# Designing a nanobody against a DUF1651 domain-containing protein

The target is a DUF1651 domain-containing protein from Vulcanococcus sp.

Target sequence: MRKQAWIQDPKTASTARFHWDPKSWSQVPWYFVDSGRPLTGAPPLLKTRRHMRRNDARKLWLALKERGWRPVKPQWGADVDP

Starting nanobody, numbered sequentially along the chain: QVQLVESGGGSVQAGGSLRLSCAASGNTFNIVFMGWFRQGPGKEREGVASIDTRSGSTYYTDSVKGRFTISQDNAKNTIYLQMNSLKPEDTAMYFCAGLALSGKLGGVPYSITYWGRGTQVTVSS

Folding the sequences together gives this model.
């Protein structure tokens, strides 16, 4: 999985940002999965940051694609955290 | 759901020692890692030391190896950071953190990090 990837439900605009956390928690890298929804003309509605191991993050990404979520460009700033 | 309370911060001269404590309360059963992070003036928050609460395995960032020791008291849901040979560059707000297995999303397990409010450590020359 790349350093950062974004996926979004076209029906609801619910968005998940997947990004690697090389400095957190363990000698083994963890992925952040940040959930939120971008808003036009306003700060994004950020919900949660979840930690997953790399393989679990990959499984979730594939499950979201199967549900109809589609990769998108970044939806909020890389330094904006939930 | 999980609350973390740090104590033991303060001011000390270079070469001195401090011992930080962090007591966890609430739903602590699912905490898989506990540890210490710090944020110095104008710097990003960085990991300092952590412990796998089940195995006892520890991790230290390079700048503190040999000087800091993380330990745990499982009976009290408490971790400690013994800080020896302190240097001015160790000056920072020190945060206790706990990584807790918190559920599943789409059948996939995930964890959440809980943060304490932090305790200030100041090391003067």
């Amino acid at each position: 999985m790349r350093k950062q990837a974004w996926i979004q439900d076209p029906k609801t605009a619910s968005t998940a940002r997947f990004h690697w956390d090389p400095k957190s928690w363990s000698q083994v890298p963890w992925y952040f999965v940040d959930s939120g929804r971008p808003l036009t003309g306003a700060p994004p509605l950020l919900k949660t940051r979840r930690h997953m191991r790399r393989n679990d993050a990959r499984k979730l990404w594939l499950a979201l694609k199967e549900r109809g979520w589609r990769p998108v460009k970044p939806q909020w700033g890389a330094d904006v955290d939930p | 759901q999980v609350q973390l309370v740090e104590s033991g911060g303060g001011s000390v001269q270079a070469g001195g020692s401090l011992r930080l404590s962090c007591a966890a309360s609430g739903n602590t059963f699912n905490i898989v890692f506990m540890g210490w992070f710090r944020q110095g003036p104008g710097k990003e928050r960085e990991g300092v030391a952590s412990i796998d609460t089940r195995s006892g395995s520890t991790y230290y960032t390079d700048s503190v190896k040999g000087r800091f020791t993380i330990s745990q008291d499982n009976a009290k849901n408490t971790i400690y950071l013994q800080m020896n040979s302190l240097k001015p560059e160790d000056t920072a707000m020190y945060f206790c953190a706990g990584l807790a297995l918190s559920g599943k999303l789409g059948g996939v397990p995930y964890s959440i990090t809980y943060w304490g409010r932090g305790t200030q450590v100041t090391v003067s020359s």

All structures and binding effects here are model predictions, so experiments could tell a different story.

## Around the target's W25 and W30

Round 1 introduces Y59F and L99M. The binder's Y59, in CDR2, rests against the target's Q27, while L99, in CDR3, packs against the target's W25, W30 and H51. Would this variant outcompete the baseline (the best design so far, here the starting nanobody) for the target?

Prediction: No, plausibly it would lose. It has no reliable modelled pose, so its contacts are unknown. Y59F removes a hydroxyl and L99M swaps a branched side chain for a flexible one, but their effects cannot be separated here. Neither is kept.

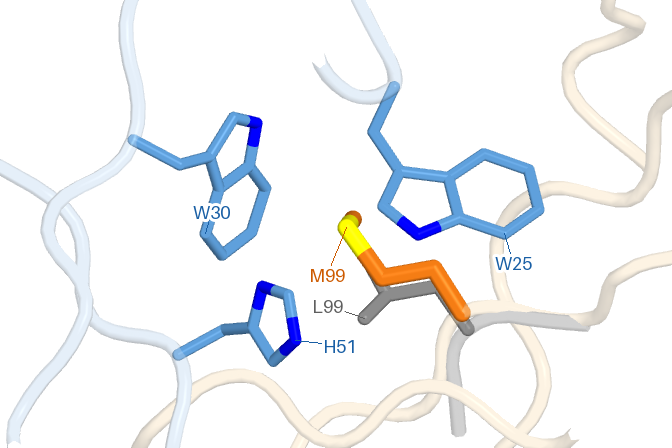
L99M near the target's W25, W30 and H51, with the variant laid onto the earlier pose; old side chains are gray, new ones orange and target residues blue. Each close-up shows one of several predicted models, with close polar atoms joined by dashes; the text follows the consensus of the predictions, so the two can differ.

Round 2 makes L99M alone, replacing the leucine that contacts the target's W25, W30 and H51. True or false: L99M strengthens predicted binding.

Prediction: False; binding gets weaker, and again the pose is uncertain. Methionine is still hydrophobic, so the difficulty in this background may be its shape or flexibility. The starting design remains the baseline.

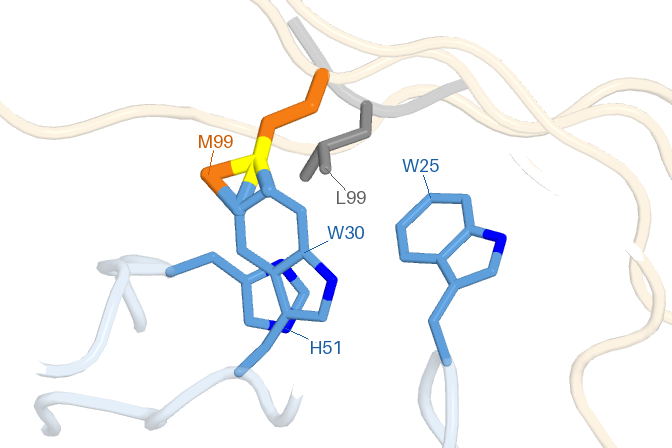
L99M beside the target's W25, W30 and H51.

Round 3 combines G35Y in CDR1 with A97Y in CDR3. The binder's G35 only grazes the target's W25, and A97 packs against the same ring. Would you expect the pair to destabilise the complex?

Prediction: Yes, the complex is likely destabilised, and no dependable pose emerges. Two tyrosines in place of two tiny residues may crowd the space that W25 occupies, though either could be responsible. Both are dropped.

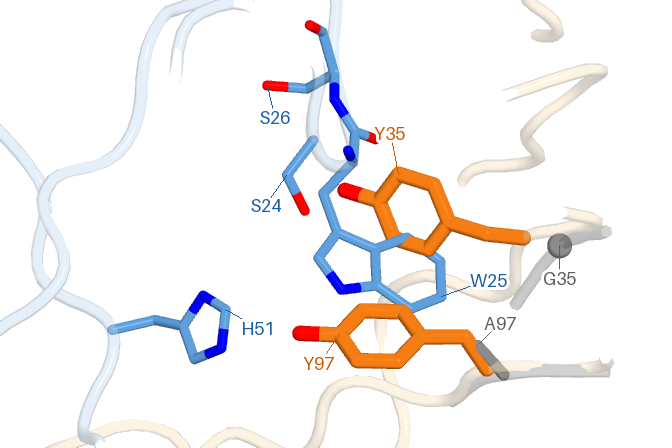
G35Y and A97Y laid onto the earlier pose, with the target's S24, W25, S26 and H51.

Round 4 pairs two CDR3 mutations, L99V and V108A. L99 meets the target's W25, W30 and H51, and V108 lies on the target's helix at D56, K59 and L60. Is this variant a stronger binder?

Prediction: No, it is a much weaker binder, and it cannot be placed on the target with confidence. Both mutations shorten a hydrophobic side chain, which could leave gaps at two separate patches. The baseline stands.

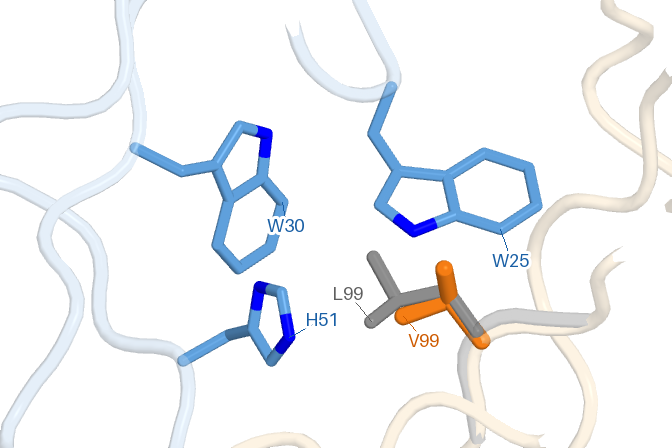
L99V laid onto the earlier pose, near the target's W25, W30 and H51.

Round 5 makes L99P, again replacing the CDR3 leucine set against the target's W25, W30 and H51. Would this variant outcompete the baseline?

Prediction: No, plausibly it would lose by a wide margin. Its pose is unresolved. Proline has less reach than leucine, lacks a backbone NH and restricts the chain, any of which might disturb the base of CDR3. It is not kept.

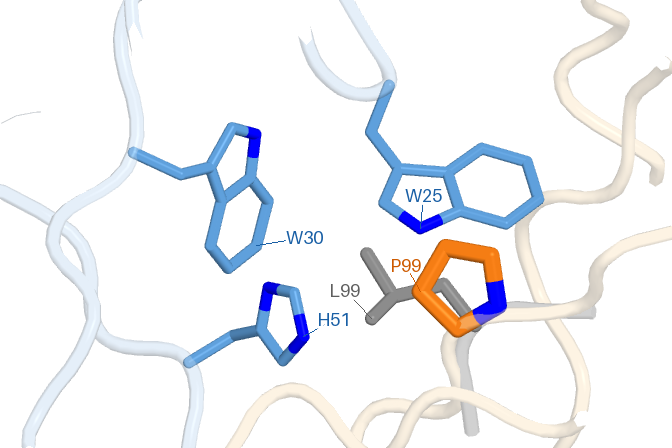
L99P laid onto the earlier pose, with the target's W25, W30 and H51.

## The strand at H51 and the loop at Q27

Round 6 combines L99M with S111G, both in CDR3. L99 touches the target's W25, W30 and H51, and S111 forms a backbone-to-backbone hydrogen bond with H51. True or false: this pair strengthens predicted binding.

Prediction: True, binding improves, and the pair joins the baseline. M99 contacts the same three residues, G111 keeps the backbone bond, and the binder's I112 now packs against the target's R50. Since L99M alone fares worse, S111G makes the difference in this combination, although it is never tested by itself. The serine hydroxyl may be a poor fit beside this strand.

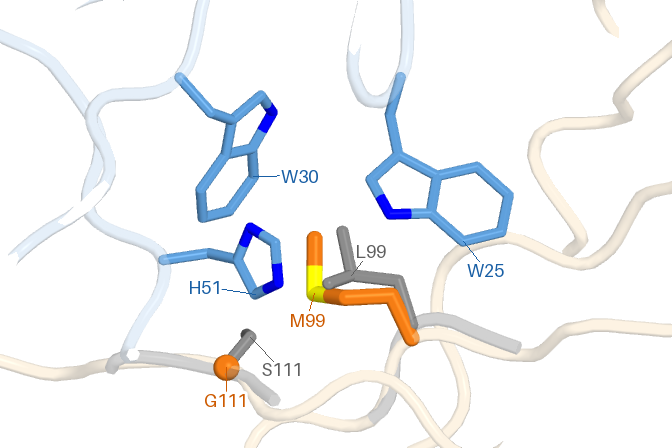
L99M and S111G with the target's W25, W30 and H51.

Round 7 makes S57E in CDR2, where the binder's serine just brushes the target's Q27. Would you expect S57E to destabilise the complex?

Prediction: Yes, the complex is likely destabilised severely, and no trustworthy pose is found. So faint an original contact does not explain the loss, though a longer, charged side chain may be hard to accommodate here. S57 stays.

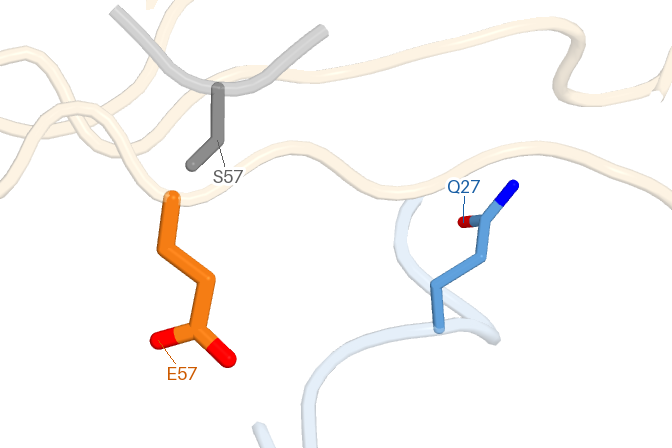
S57E near the target's Q27.

## CDR3 along the target's helix

Round 8 makes P109A. This CDR3 proline packs against D56 in the target's helix. Is the P109A variant a stronger binder?

Prediction: No, it binds far more weakly, with no well-defined pose. Proline may hold the loop in a shape that presents its neighbours V108 and Y110 to the target, a restraint alanine would not supply. P109 stays.

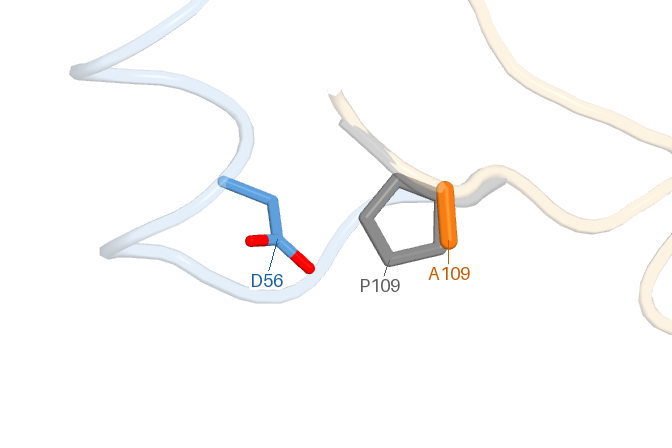
P109A beside the target's D56.

Round 9 makes G106L in CDR3, at a glycine that scarcely reaches the target's L60. Would this variant outcompete the baseline?

Prediction: Yes, plausibly it would, and it becomes the new baseline. L106 packs against the target's L60, A63, L64 and R67. It probably covers a largely nonpolar patch of helix that glycine leaves open. The gain comes even though the binder's L105 loses contact with the target's M52, and T113 loses a hydrogen bond to W25.

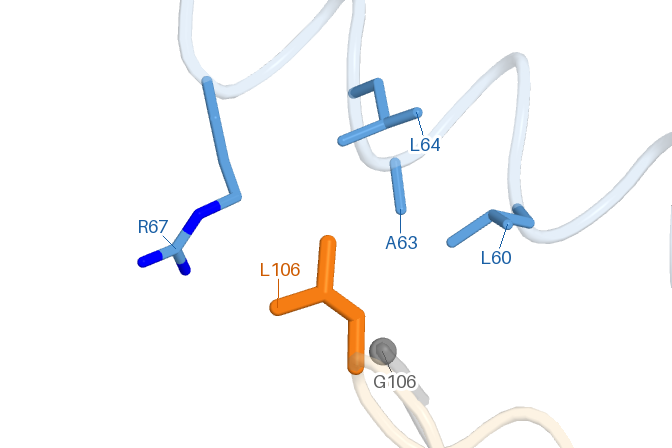
G106L with the target's L60, A63, L64 and R67.

## The target's W25 loop and nearby strands

Round 10 combines S50P in CDR2 with T113I in CDR3. The binder's S50 packs against the target's W25 and hydrogen-bonds to its backbone. T113 touches W25 and H51 and hydrogen-bonds to H51. True or false: this pair strengthens predicted binding.

Prediction: True, binding improves greatly, and both mutations are carried forward. P50 packs against W25 and V28, and I113 against W30 and H51. The binder's W36 gains a backbone hydrogen bond to W25, and V32 and F33 reach the target's R53. Meanwhile M99 leaves W25 and I112 leaves R50. Nonpolar side chains may suit this aromatic-rich surface better than small hydroxyl-bearing ones, but neither mutation can be credited separately.

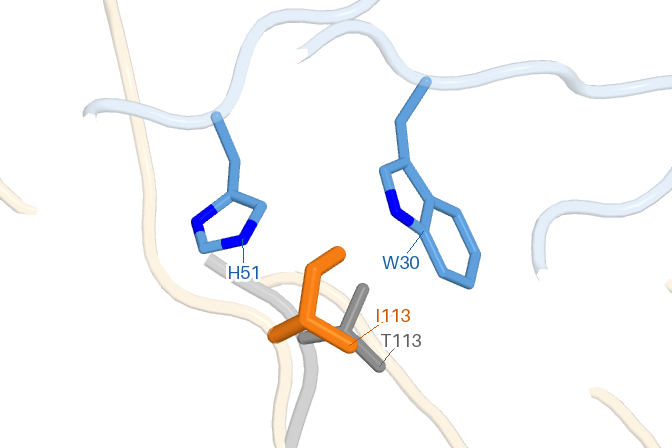
T113I with the target's W30 and H51, the old binder laid onto the new pose.

Round 11 makes Y59N in CDR2. The binder's tyrosine now lies against both Q27 and V28 of the target. Would you expect Y59N to destabilise the complex?

Prediction: Yes, the complex is likely destabilised. N59 still touches Q27 and makes a backbone hydrogen bond with it, but no longer reaches V28, and the binder's Y60 loses its own backbone bond to Q27. New contacts from P50 to Q27 and from I113 to H51 do not compensate. The broad ring probably covers this loop better, and Y59 stays.

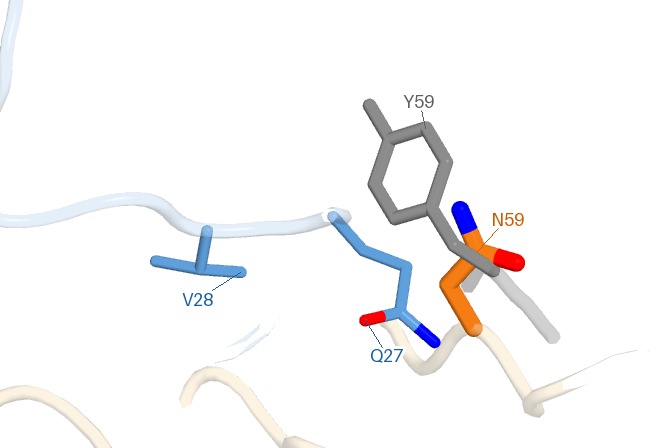
Y59N beside the target's Q27 and V28.

Round 12 pairs F33M in CDR1 with L105P in CDR3. F33 contacts the target's W25, V28, W30 and R53, and L105 contacts R50 and L60. Is this variant a stronger binder?

Prediction: No, it is a much weaker binder. M33 retains only W25 and V28, while P105 merely skims R50, M52 and L60. The binder's M99 and V108 also lose contact with M52. Thinner packing at both sites is a likely cause, with each mutation's share unknown. Neither is kept.

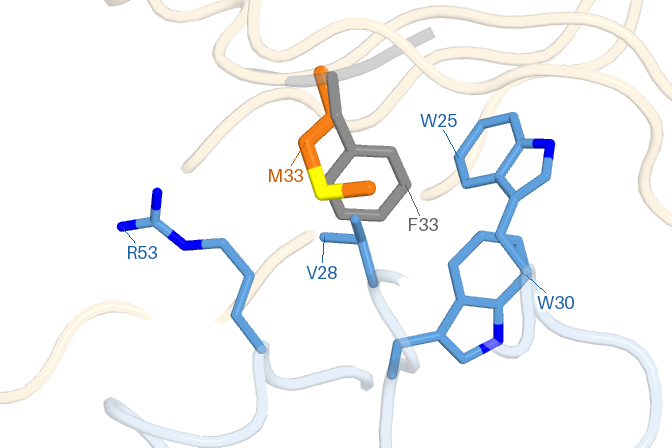
F33M with the target's W25, V28, W30 and R53.

## Across the loop, strands and helix

Round 13 makes P50S and L106G, restoring two starting residues. The binder's P50 sits against the target's W25 and V28, and L106 against L60, A63, L64 and R67. Would this variant outcompete the baseline?

Prediction: No, plausibly it would lose heavily. S50 touches only W25, and G106 just grazes R67. The binder's F33 loses its packing on W25 and W36 its backbone bond to it, although Y59, L105 and I113 pick up contacts. Uncovering the helix probably contributes, in line with round 9, but the cost of P50S is not isolated. The baseline holds.

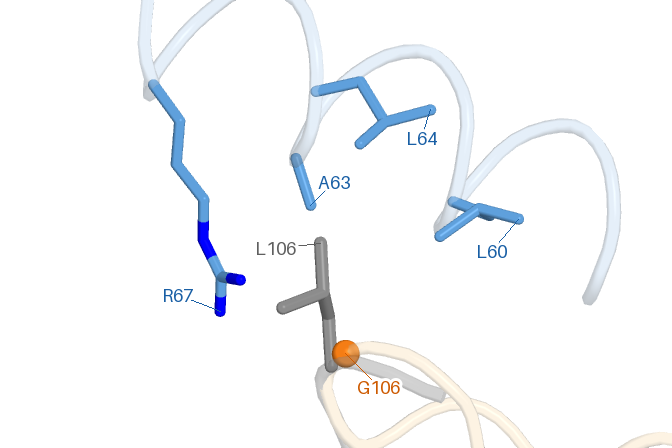
L106G with the target's L60, A63, L64 and R67.

Round 14 combines L106Q and Y110D in CDR3. L106 covers the target's L60, A63, L64 and R67, and Y110 packs against R50 and M52. True or false: this pair strengthens predicted binding.

Prediction: False; binding gets much weaker. Q106 hydrogen-bonds to R67 and keeps L60, but loses A63 and L64. D110 still touches R50 and M52 and forms a salt bridge with R50, while the binder's V32 and M99 lose contact with R53. Polar groups must shed water to pair up, so these new bonds may not repay the lost hydrophobic coverage. Both mutations are dropped.

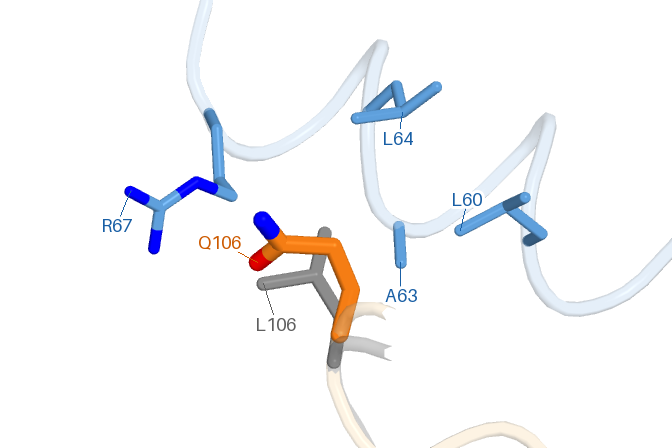
L106Q beside the target's L60, A63, L64 and R67.

Round 15 pairs P50M in CDR2 with I113Y in CDR3. P50 meets the target's W25 and V28, and I113 meets W30 and H51. Would you expect the pair to destabilise the complex?

Prediction: Yes, the complex is likely destabilised to a large degree. Y113 keeps the same partners, but M50 loses V28. The binder's Y59 gains W25, yet F33 loses that ring, W36 loses its backbone bond to it, and V32 leaves R53. One or both larger side chains may disturb a close fit. Neither is kept.

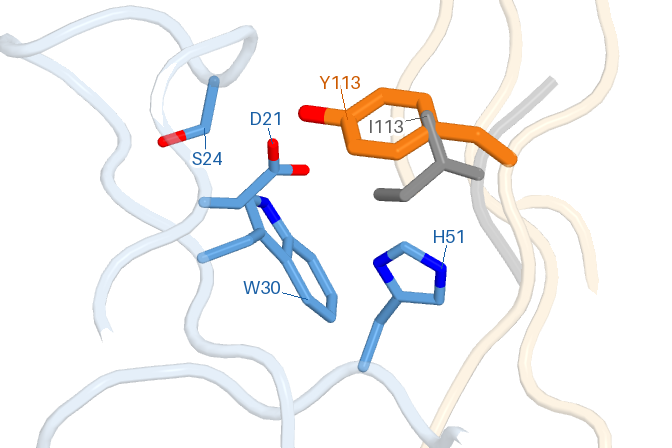
I113Y with the target's D21, S24, W30 and H51.

## CDR3 beside the target's H51

Round 16 makes I112T, at a CDR3 residue in only marginal contact with the target's H51. Is this variant a stronger binder?

Prediction: No, it binds about as well. T112 is equally marginal, which suggests that this side chain contributes little to the interface. The baseline keeps I112.

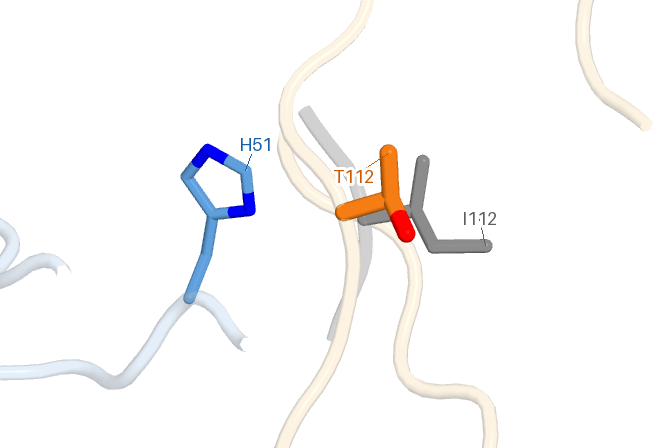
I112T near the target's H51.

Round 17 makes G111I in CDR3, where glycine forms the backbone hydrogen bond with the target's H51. Would this variant outcompete the baseline?

Prediction: Yes, plausibly it would, and G111I is kept. I111 preserves the bond and adds packing against H51 and M52, although the binder's V32 loses R53 and F33 loses W25 and W30. The benefit in round 6 therefore seems unlikely to depend on glycine's flexibility. The site appears to prefer a nonpolar residue, and β-branched isoleucine also suits an extended backbone.

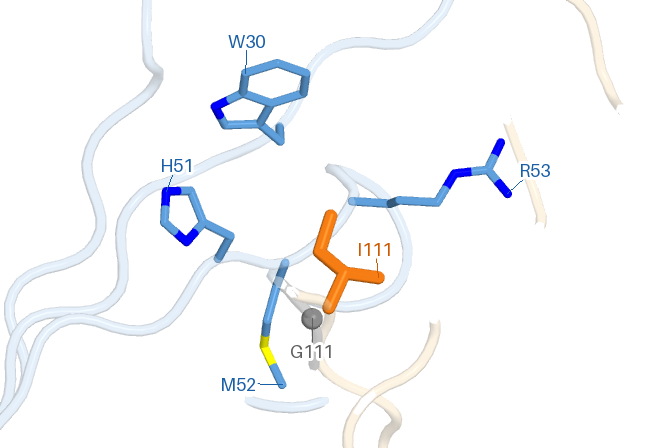
G111I with the target's W30, H51, M52 and R53.

## The whole interface

The best design overall is the round 17 variant. It differs from the start by S50P, L99M, G106L, S111I and T113I, and it is predicted to bind far better, with a confidently modelled interface.

Final sequence: QVQLVESGGGSVQAGGSLRLSCAASGNTFNIVFMGWFRQGPGKEREGVAPIDTRSGSTYYTDSVKGRFTISQDNAKNTIYLQMNSLKPEDTAMYFCAGMALSGKLLGVPYIIIYWGRGTQVTVSS

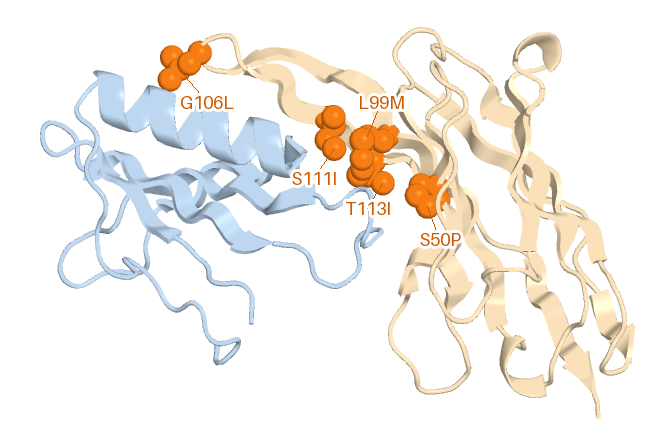
The final complex, with the target pale blue, the binder pale orange and the side chains that differ from the start as orange spheres.

The predictions favor close, mostly nonpolar packing over three parts of this target. On the helix, they favor a hydrophobic side chain at binder position 106 to cover L60, A63, L64 and R67, supported by L105 and V108, with proline kept at 109.

Along the target's R50–R53 strand, they favor a backbone hydrogen bond from position 111 to H51, with isoleucine there to pack against H51 and M52. The binder's Y110 covers R50 and M52, and I113 bridges H51 and W30. Position 99 appears to need a long hydrophobic side chain, with methionine succeeding only in combination, while 112 tolerates threonine.

Around the target's W25, Q27 and V28, they favor compact P50 (introduced together with I113), aromatic F33 and Y59, and small residues at 35 and 97. The framework helps too: the binder's F37 packs against W25 and W30, W115 against W30, and W36 and Y60 make backbone hydrogen bonds to the loop.

The predictions argue against crowding W25, placing glutamate at 57 or proline at 99, and trading broad hydrophobic contact for a hydrogen bond or salt bridge. Several of these preferences rest on paired mutations, so they are less certain for any single position.